# Side-chain edits in a nanobody against a bacterial glutaredoxin

The surface that this nanobody covered on its target, a bacterial glutaredoxin, was largely helical. A helix from the first half of the chain and another near the C-terminus made up most of it, together with adjoining loops and a little strand. Acidic and basic side chains lay among hydrophobic ones across the site.

Target sequence: MKKVTIYSRTGCHLCEIAIDKVKSVKNEFNFDLQIKLIDNSLDLEKEYGEQVPVIMIDDKVHDYWRVDLERFIEAIKS

Starting nanobody: EVQLLESGGGEVQPGGSLRLSCAASGFTISSAVMSWYRQAPGKQREWVSEILRKGLTLYAESVKGRFTISRDNAKNTLYLQMSSLRAEDTAVYYCAKQGYDSLGHPYIHWGQGTLVTVKP

Backbone model:
Amino acid sequence: MKKVTIYSRTGCHLCEIAIDKVKSVKNEFNFDLQIKLIDNSLDLEKEYGEQVPVIMIDDKVHDYWRVDLERFIEAIKS
Amino acid sequence: EVQLLESGGGEVQPGGSLRLSCAASGFTISSAVMSWYRQAPGKQREWVSEILRKGLTLYAESVKGRFTISRDNAKNTLYLQMSSLRAEDTAVYYCAKQGYDSLGHPYIHWGQGTLVTVKP
Repeated sequence: MKKVTIYSRTGCHLCEIAIDKVKSVKNEFNFDLQIKLIDNSLDLEKEYGEQVPVIMIDDKVHDYWRVDLERFIEAIKS
Repeated sequence: EVQLLESGGGEVQPGGSLRLSCAASGFTISSAVMSWYRQAPGKQREWVSEILRKGLTLYAESVKGRFTISRDNAKNTLYLQMSSLRAEDTAVYYCAKQGYDSLGHPYIHWGQGTLVTVKP
């Protein structure tokens, strides 16, 4: 089962869109989804602060800013 | 030249239905990921639904079960069937083509929008 992590920030509109898109495929495709806010972590802010939303699959960066659901589904299924 | 022309917007009572159309030109609609977005007054544009190149359809939670995206490849037209409409669905609805620029950056090609008003 693939692990999907979305790094997000409070008030980030692009993050909200990416989360909605990823959630839309969850009932049809099997993966774990975790949403992590970077707001309270100096390390995560330093690493991802200018890139949110960052979509990770099995701890590897898959996409930033926007998610292409066709690419995402292919990555989940592989 | 890519063009997207939305139509079908209008006023409707709560619980009513509308069908939006988006006539595409300059590309084959089945070769792209096609989406609907909407923008309510004073709010940012939000994703509503999309149909993938292979035909899989996906929906935002707020519209799932009420809206149906589809396409007619022979007419090169994207549709959004909206039912059980609510006041919060009032927005300008945009047809969108997902693409990449010459540098490989993602971008969205937008239509002009069509207004849907659900009366209180």

All the complexes were modeled, and the binding outcomes are predictions drawn from them, not measurements. Numbering runs sequentially along each chain and follows no antibody scheme.

In the starting model, the nanobody used its framework as well as its loops. Framework residues Q44 and R45 met target H13, while W47 lay against target D20, K21 and S24. CDR2 spanned the two helices, and CDR3 reached the target loop containing R66 and D68. Each variant was made from the best design so far, the incumbent, and compared with it.

1. The L58Q variant was built from the starting design and was predicted to be by far the weaker binder. In CDR2, L58 had rested against target S24, V25 and L69, a largely nonpolar patch shared by the two helices. With glutamine there, the complex could not be modeled reliably. A plausible reading is that a polar amide was costly to bury against that valine and leucine.

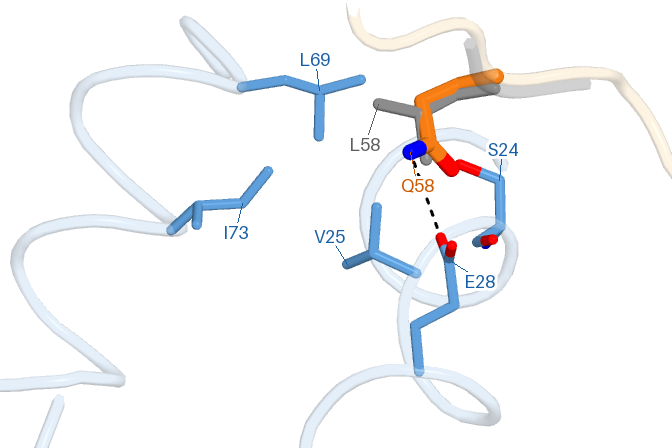
L58Q near target S24, V25, E28, L69 and I73, with the old side chain in gray, the new one in orange and target residues in blue. The close-ups each come from a single predicted structure, whose polar contacts are dashed; the description keeps to bonds found in a majority of the models.

2. With R53I applied, predicted binding was reduced. R53, also in CDR2, had held target E70 through a salt bridge, a backbone hydrogen bond and side-chain packing. The isoleucine variant gave no dependable pose, so its contacts are unknown, but a short, branched hydrocarbon seems a poor partner for a glutamate that had been met by a long, positive side chain.

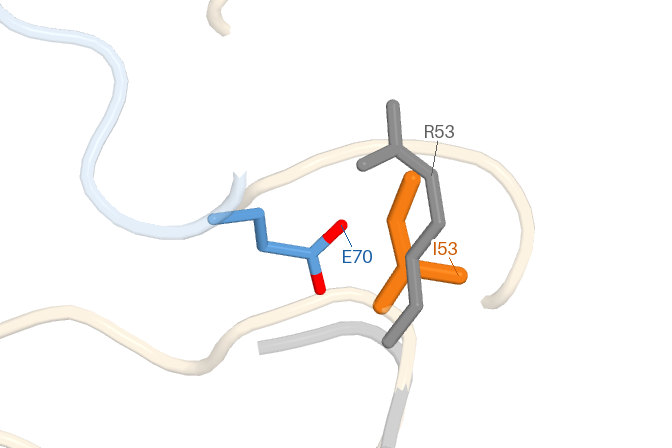
R53I beside target E70.

3. The model suggested that Y100R enhanced recognition of the target. The CDR3 tyrosine had made a hydrogen bond to target D68, whereas the arginine formed a salt bridge with target D63, although it also came near the like charge of target R71. Elsewhere, binder V33 gained contact with target E70, and binder K54 lost its salt bridge to target E74. The nearby aspartates probably rewarded a positive charge enough to outweigh those costs. Y100R was carried forward in the new incumbent.

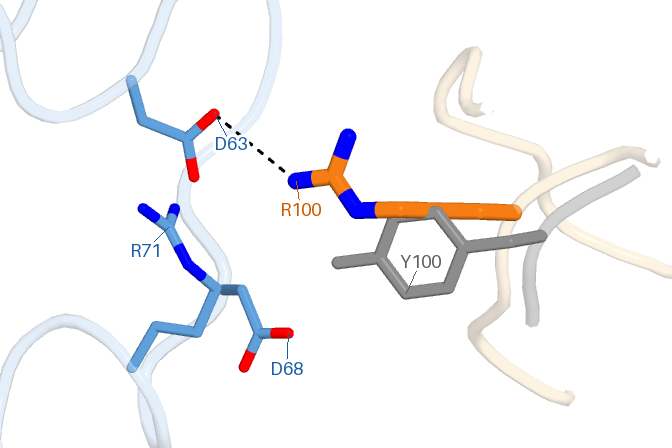
Y100R with target D63, D68 and R71.

4. Built on that incumbent, the E50I variant came out as a much weaker binder in the prediction. E50, at the start of CDR2, had formed a salt bridge with target K21. Isoleucine cannot make that interaction, and no convincing arrangement of the complex emerged. The likely problem was that the nanobody would now cover the target lysine without offering it a countercharge.

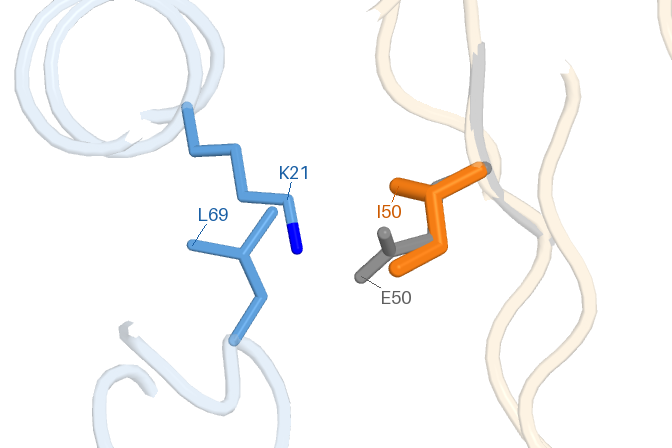
E50I laid onto the earlier design's pose, with target K21 and L69.

5. With E50F+L58Q in place, computed binding fell sharply. The pair removed both the carboxylate that had met target K21 and the leucine that had touched target S24, V25 and L69, and the variant could not be placed with confidence. Since L58Q had already been very damaging alone, this result said little about phenylalanine itself at position 50.

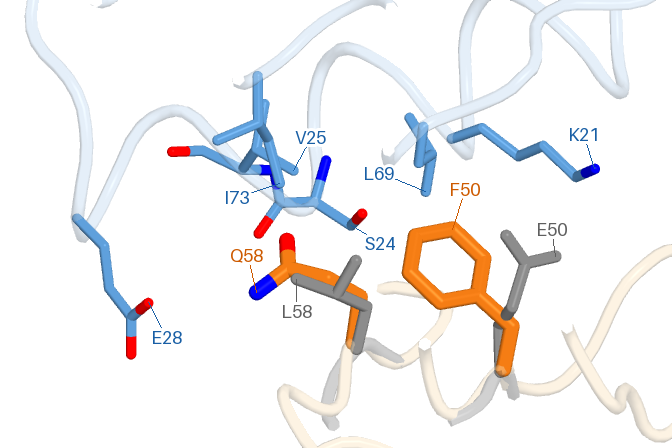
E50F+L58Q superimposed on the earlier design's pose, with target K21, S24, V25 and L69.

6. Modeling indicated that L52R+R53Y greatly hindered recognition. Both original CDR2 residues had leaned on target E70, with R53 adding the salt bridge and backbone hydrogen bond. No trustworthy pose was obtained for their replacements. Shifting the arginine one position earlier apparently did not preserve the fit around that glutamate, though the effects of the two edits could not be separated.

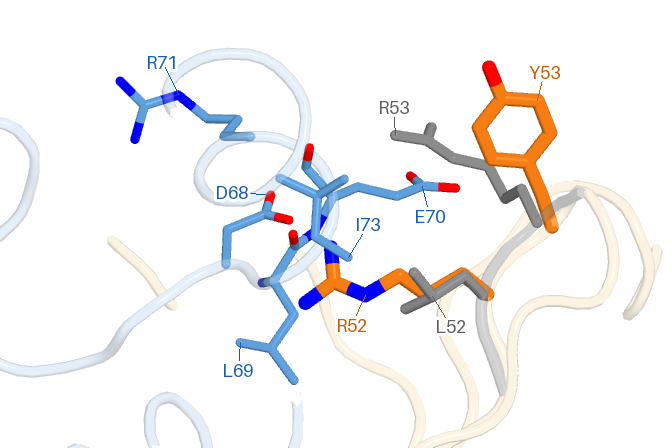
L52R+R53Y laid onto the earlier design's pose, near target D68, L69, E70 and R71.

7. The L52Y+L58F variant was predicted to bind more weakly than the incumbent. Where L52 had touched target E70, Y52 spread across target D68, L69 and E70 and hydrogen-bonded to the L69 backbone. F58 kept target V25 and L69 but exchanged S24 for I73. Binder K64 also gained a hydrogen bond to the backbone of target S24, and binder H105 met target W65. However, binder V33 and R53 both stopped packing against target E70, and R53 lost its backbone hydrogen bond. The larger rings may have won their new contacts by disturbing a more valuable arrangement around that glutamate.

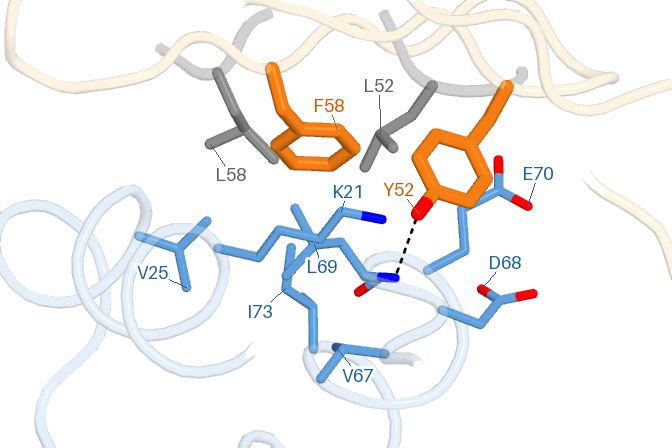
L52Y+L58F among target V25, D68, L69, E70 and I73.

8. With E50Y+L58F applied, binding was expected to be greatly reduced. The salt bridge to target K21 was no longer possible, and a bulkier ring replaced the leucine on target S24, V25 and L69. The model was too uncertain to assign new contacts. Loss of the charge at position 50 would fit the earlier results there, although F58 may have contributed.

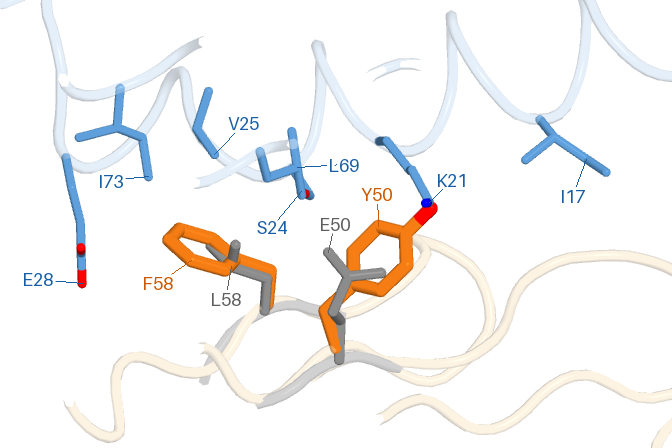
E50Y+L58F overlaid on the earlier design's pose, with target K21, S24, V25 and L69.

9. The model suggested that R53K left recognition about the same. Lysine kept the backbone hydrogen bond and the packing against target E70, but not the salt bridge. That particular ion pair therefore seemed dispensable. Set beside R53I, the result pointed to a need for a long, flexible and perhaps positive side chain that could lie along the glutamate. The incumbent retained its arginine.

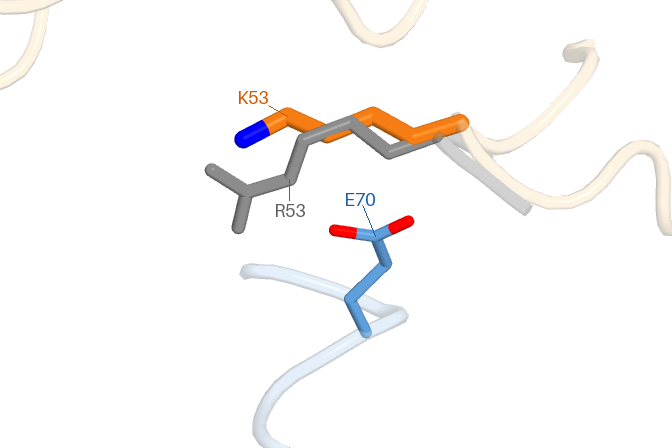
R53K next to target E70.

10. The Y59K+Q98M variant was predicted to be neither stronger nor weaker than the incumbent. Position 59 in CDR2 only grazed target S24, whether as tyrosine or lysine. In CDR3, Q98 had hydrogen-bonded to target K21, and M98 lay against target D68 instead. Binder W47 and E50 gained contact with target L69, and binder H105 formed a hydrogen bond to target Y64. Either these gains offset the lost bond or it had been worth little. Neither edit was kept.

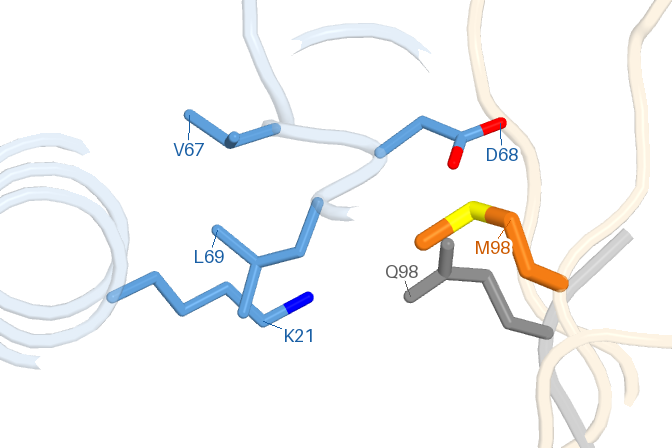
Q98M with target K21, V67, D68 and L69.

11. With L52I+R53Y introduced, modeled binding declined. I52 touched target E70 much as the leucine had. Y53 also rested on that glutamate, but without the arginine's salt bridge or backbone hydrogen bond, while binder H105 gained contact with target W65. Because lysine had kept the hydrogen bond and been tolerated, its loss is a reasonable suspect, but a cost from L52I could not be excluded.

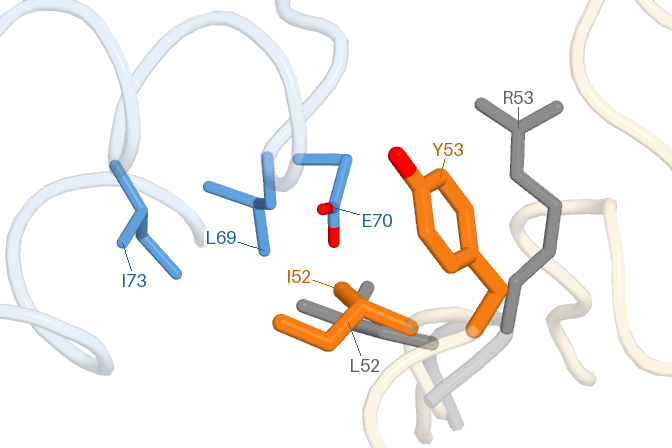
L52I+R53Y beside target L69, E70 and I73.

12. The calculations indicated that R53Y+L58Q severely hindered recognition. The edits altered CDR2 both where it had held target E70 and where it had covered target S24, V25 and L69. There was no reliable structure to inspect, but the outcome agreed with the large penalty for L58Q alone and with the poor showing of the other variants carrying Y53.

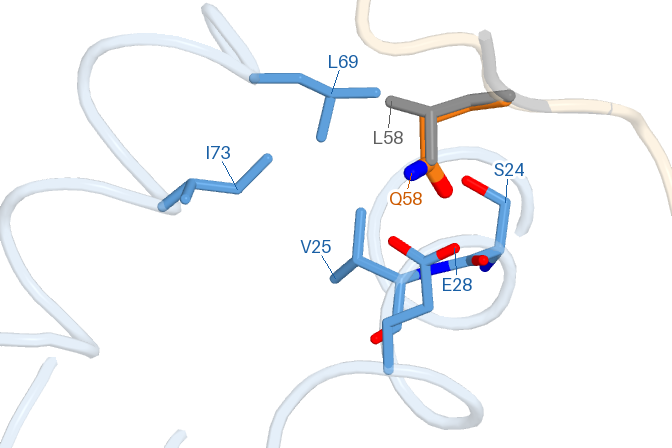
L58Q from this variant, laid onto the earlier design's pose near target S24, V25, L69 and I73.

13. The Q98R variant was computed to be a far weaker binder than the incumbent. The neutral glutamine had made a hydrogen bond to target K21, and the arginine variant yielded no well-defined complex. Losing that bond was unlikely to be the whole explanation, since the methionine variant had managed without it. More probably, a large positive side chain was unwelcome so close to the target lysine, through repulsion, crowding or both.

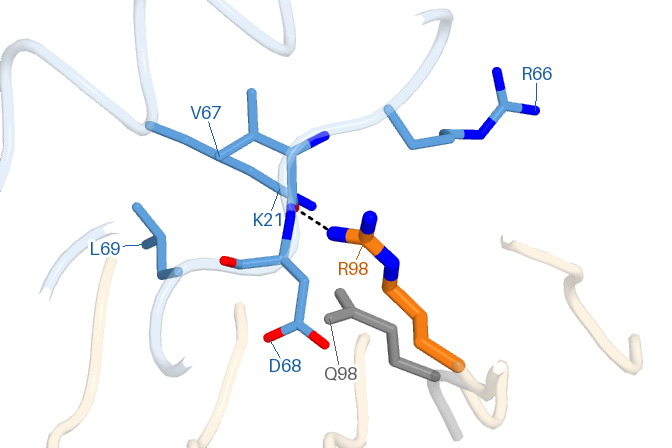
Q98R with target K21, R66, V67, D68 and L69.

14. With L58T+I108L applied, predicted binding was enhanced. T58 kept contact with target L69 but no longer reached S24 or V25. In CDR3, I108 had touched target R66, whereas L108 found no consistent partner. Binder Y37 also lost contact with target I17, binder Q98 its hydrogen bond to target K21, and binder R100 its salt bridge to target D63. These contacts did not explain the improvement, and neither edit could be credited alone. Both passed into the new incumbent.

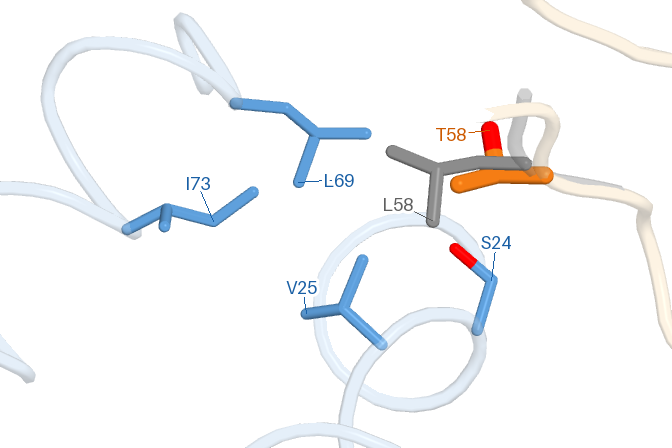
L58T against target S24, V25, L69 and I73.

15. The model suggested that P106L improved recognition. The CDR3 proline had only brushed target R66, while leucine settled against both R66 and D68 of the target. Charged residues have nonpolar methylene groups too, and the longer reach of leucine probably let it cover more of that surface. Removing proline may also have freed the loop backbone to adjust. The edit was carried forward.

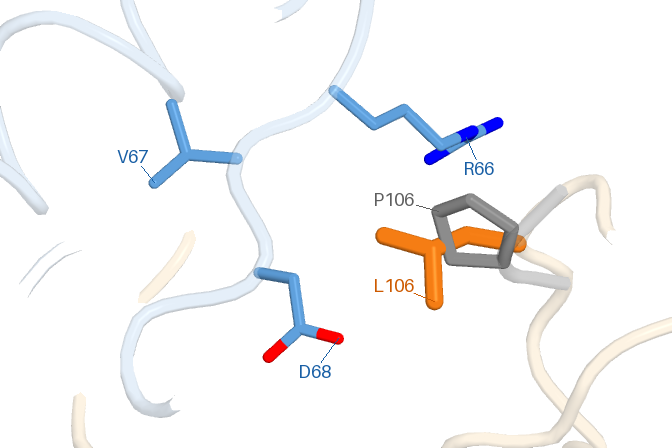
P106L alongside target R66, V67 and D68.

16. The L56H+T58L variant, built from the updated incumbent, was predicted to be the stronger binder. In CDR2, L56 had touched target F29, whereas H56 lay against target E28 and hydrogen-bonded to it. Leucine at position 58 recovered target S24 and V25 in addition to L69. Elsewhere, binder H105 gained contact with target W65, binder L52 lost contact with target L69, and binder E46 came near the like charge of target D20. A polar partner for the glutamate and fuller coverage of the nonpolar patch could both have helped. The two edits entered the incumbent together.

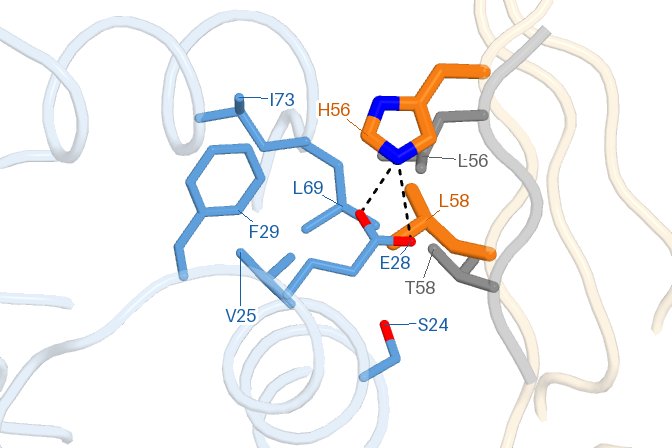
L56H+T58L with target S24, V25, E28, F29 and L69.

17. With V33D+H105M applied, binding was predicted to weaken. V33 in CDR1 had rested on target E70, and the aspartate put a negative charge close to target D68 and E70. In CDR3, M105 kept the histidine's contact with target W65 and added Y64. Binder E50 and L52 gained contact with target L69, but binder R53 lost its backbone hydrogen bond to target E70. Repulsion at position 33 seemed the likelier cause, although H105M was never examined alone. The incumbent stood.

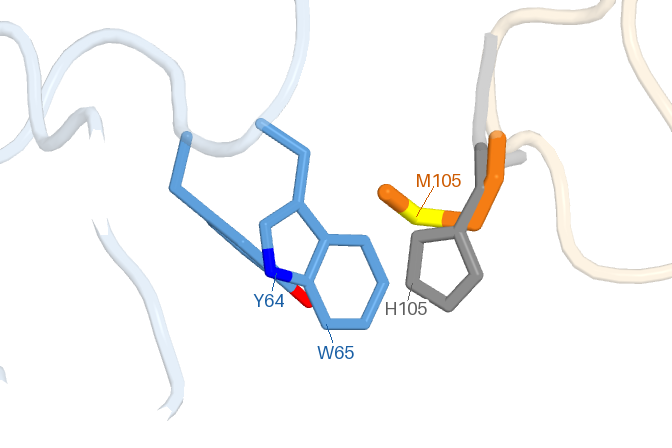
H105M beside target Y64 and W65.

The best design overall was variant 16, which differed from the start by L56H+Y100R+P106L+I108L, with position 58 back at leucine. It was predicted to bind far better than the starting nanobody, and its interface was modeled with confidence. In that complex, binder R100 formed its salt bridge with target D68 and remained close to target R71.

Final nanobody: EVQLLESGGGEVQPGGSLRLSCAASGFTISSAVMSWYRQAPGKQREWVSEILRKGHTLYAESVKGRFTISRDNAKNTLYLQMSSLRAEDTAVYYCAKQGRDSLGHLYLHWGQGTLVTVKP

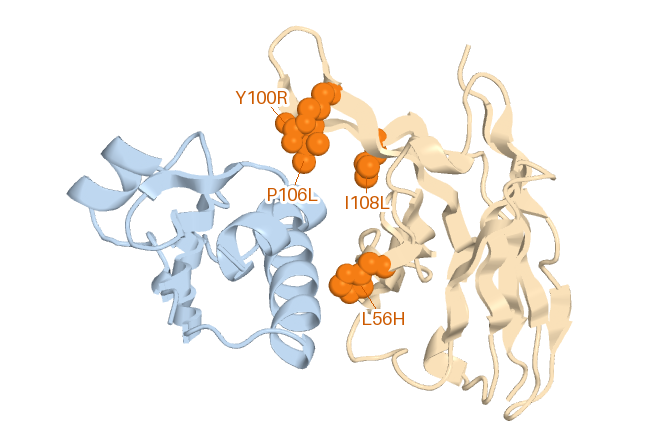
The whole final complex, with the target in pale blue, the binder in pale orange and the side chains that differ from the start as orange spheres.

Against this target, the predictions favored an interface anchored by CDR2. They preferred glutamate at binder position 50, opposite target K21, and arginine or lysine at 53, packed along target E70 with the backbone hydrogen bond intact. Leucine at 52 was never bettered, though it was only replaced in pairs of edits. At 58, leucine suited the patch formed by target S24, V25 and L69, and the smaller threonine was accommodated alongside I108L. Histidine at 56 offered a hydrogen bond to target E28, but its benefit, like that of L108, was not isolated. The framework contacts from binder Y37, Q44, R45 and W47 were present in the final model and went untested.

In CDR3, the predictions favored arginine at 100, within reach of the target's aspartates, and leucine at 106 against target R66 and D68. They argued against hydrophobic replacements at 50, isoleucine at 53, glutamine at 58 and arginine at 98. On the less direct evidence of paired edits, they also disfavored an acid at 33 and aromatic rings at 52, 53 or 58. Overall, they rewarded side chains that matched the local charge and available space more consistently than those that simply added contacts.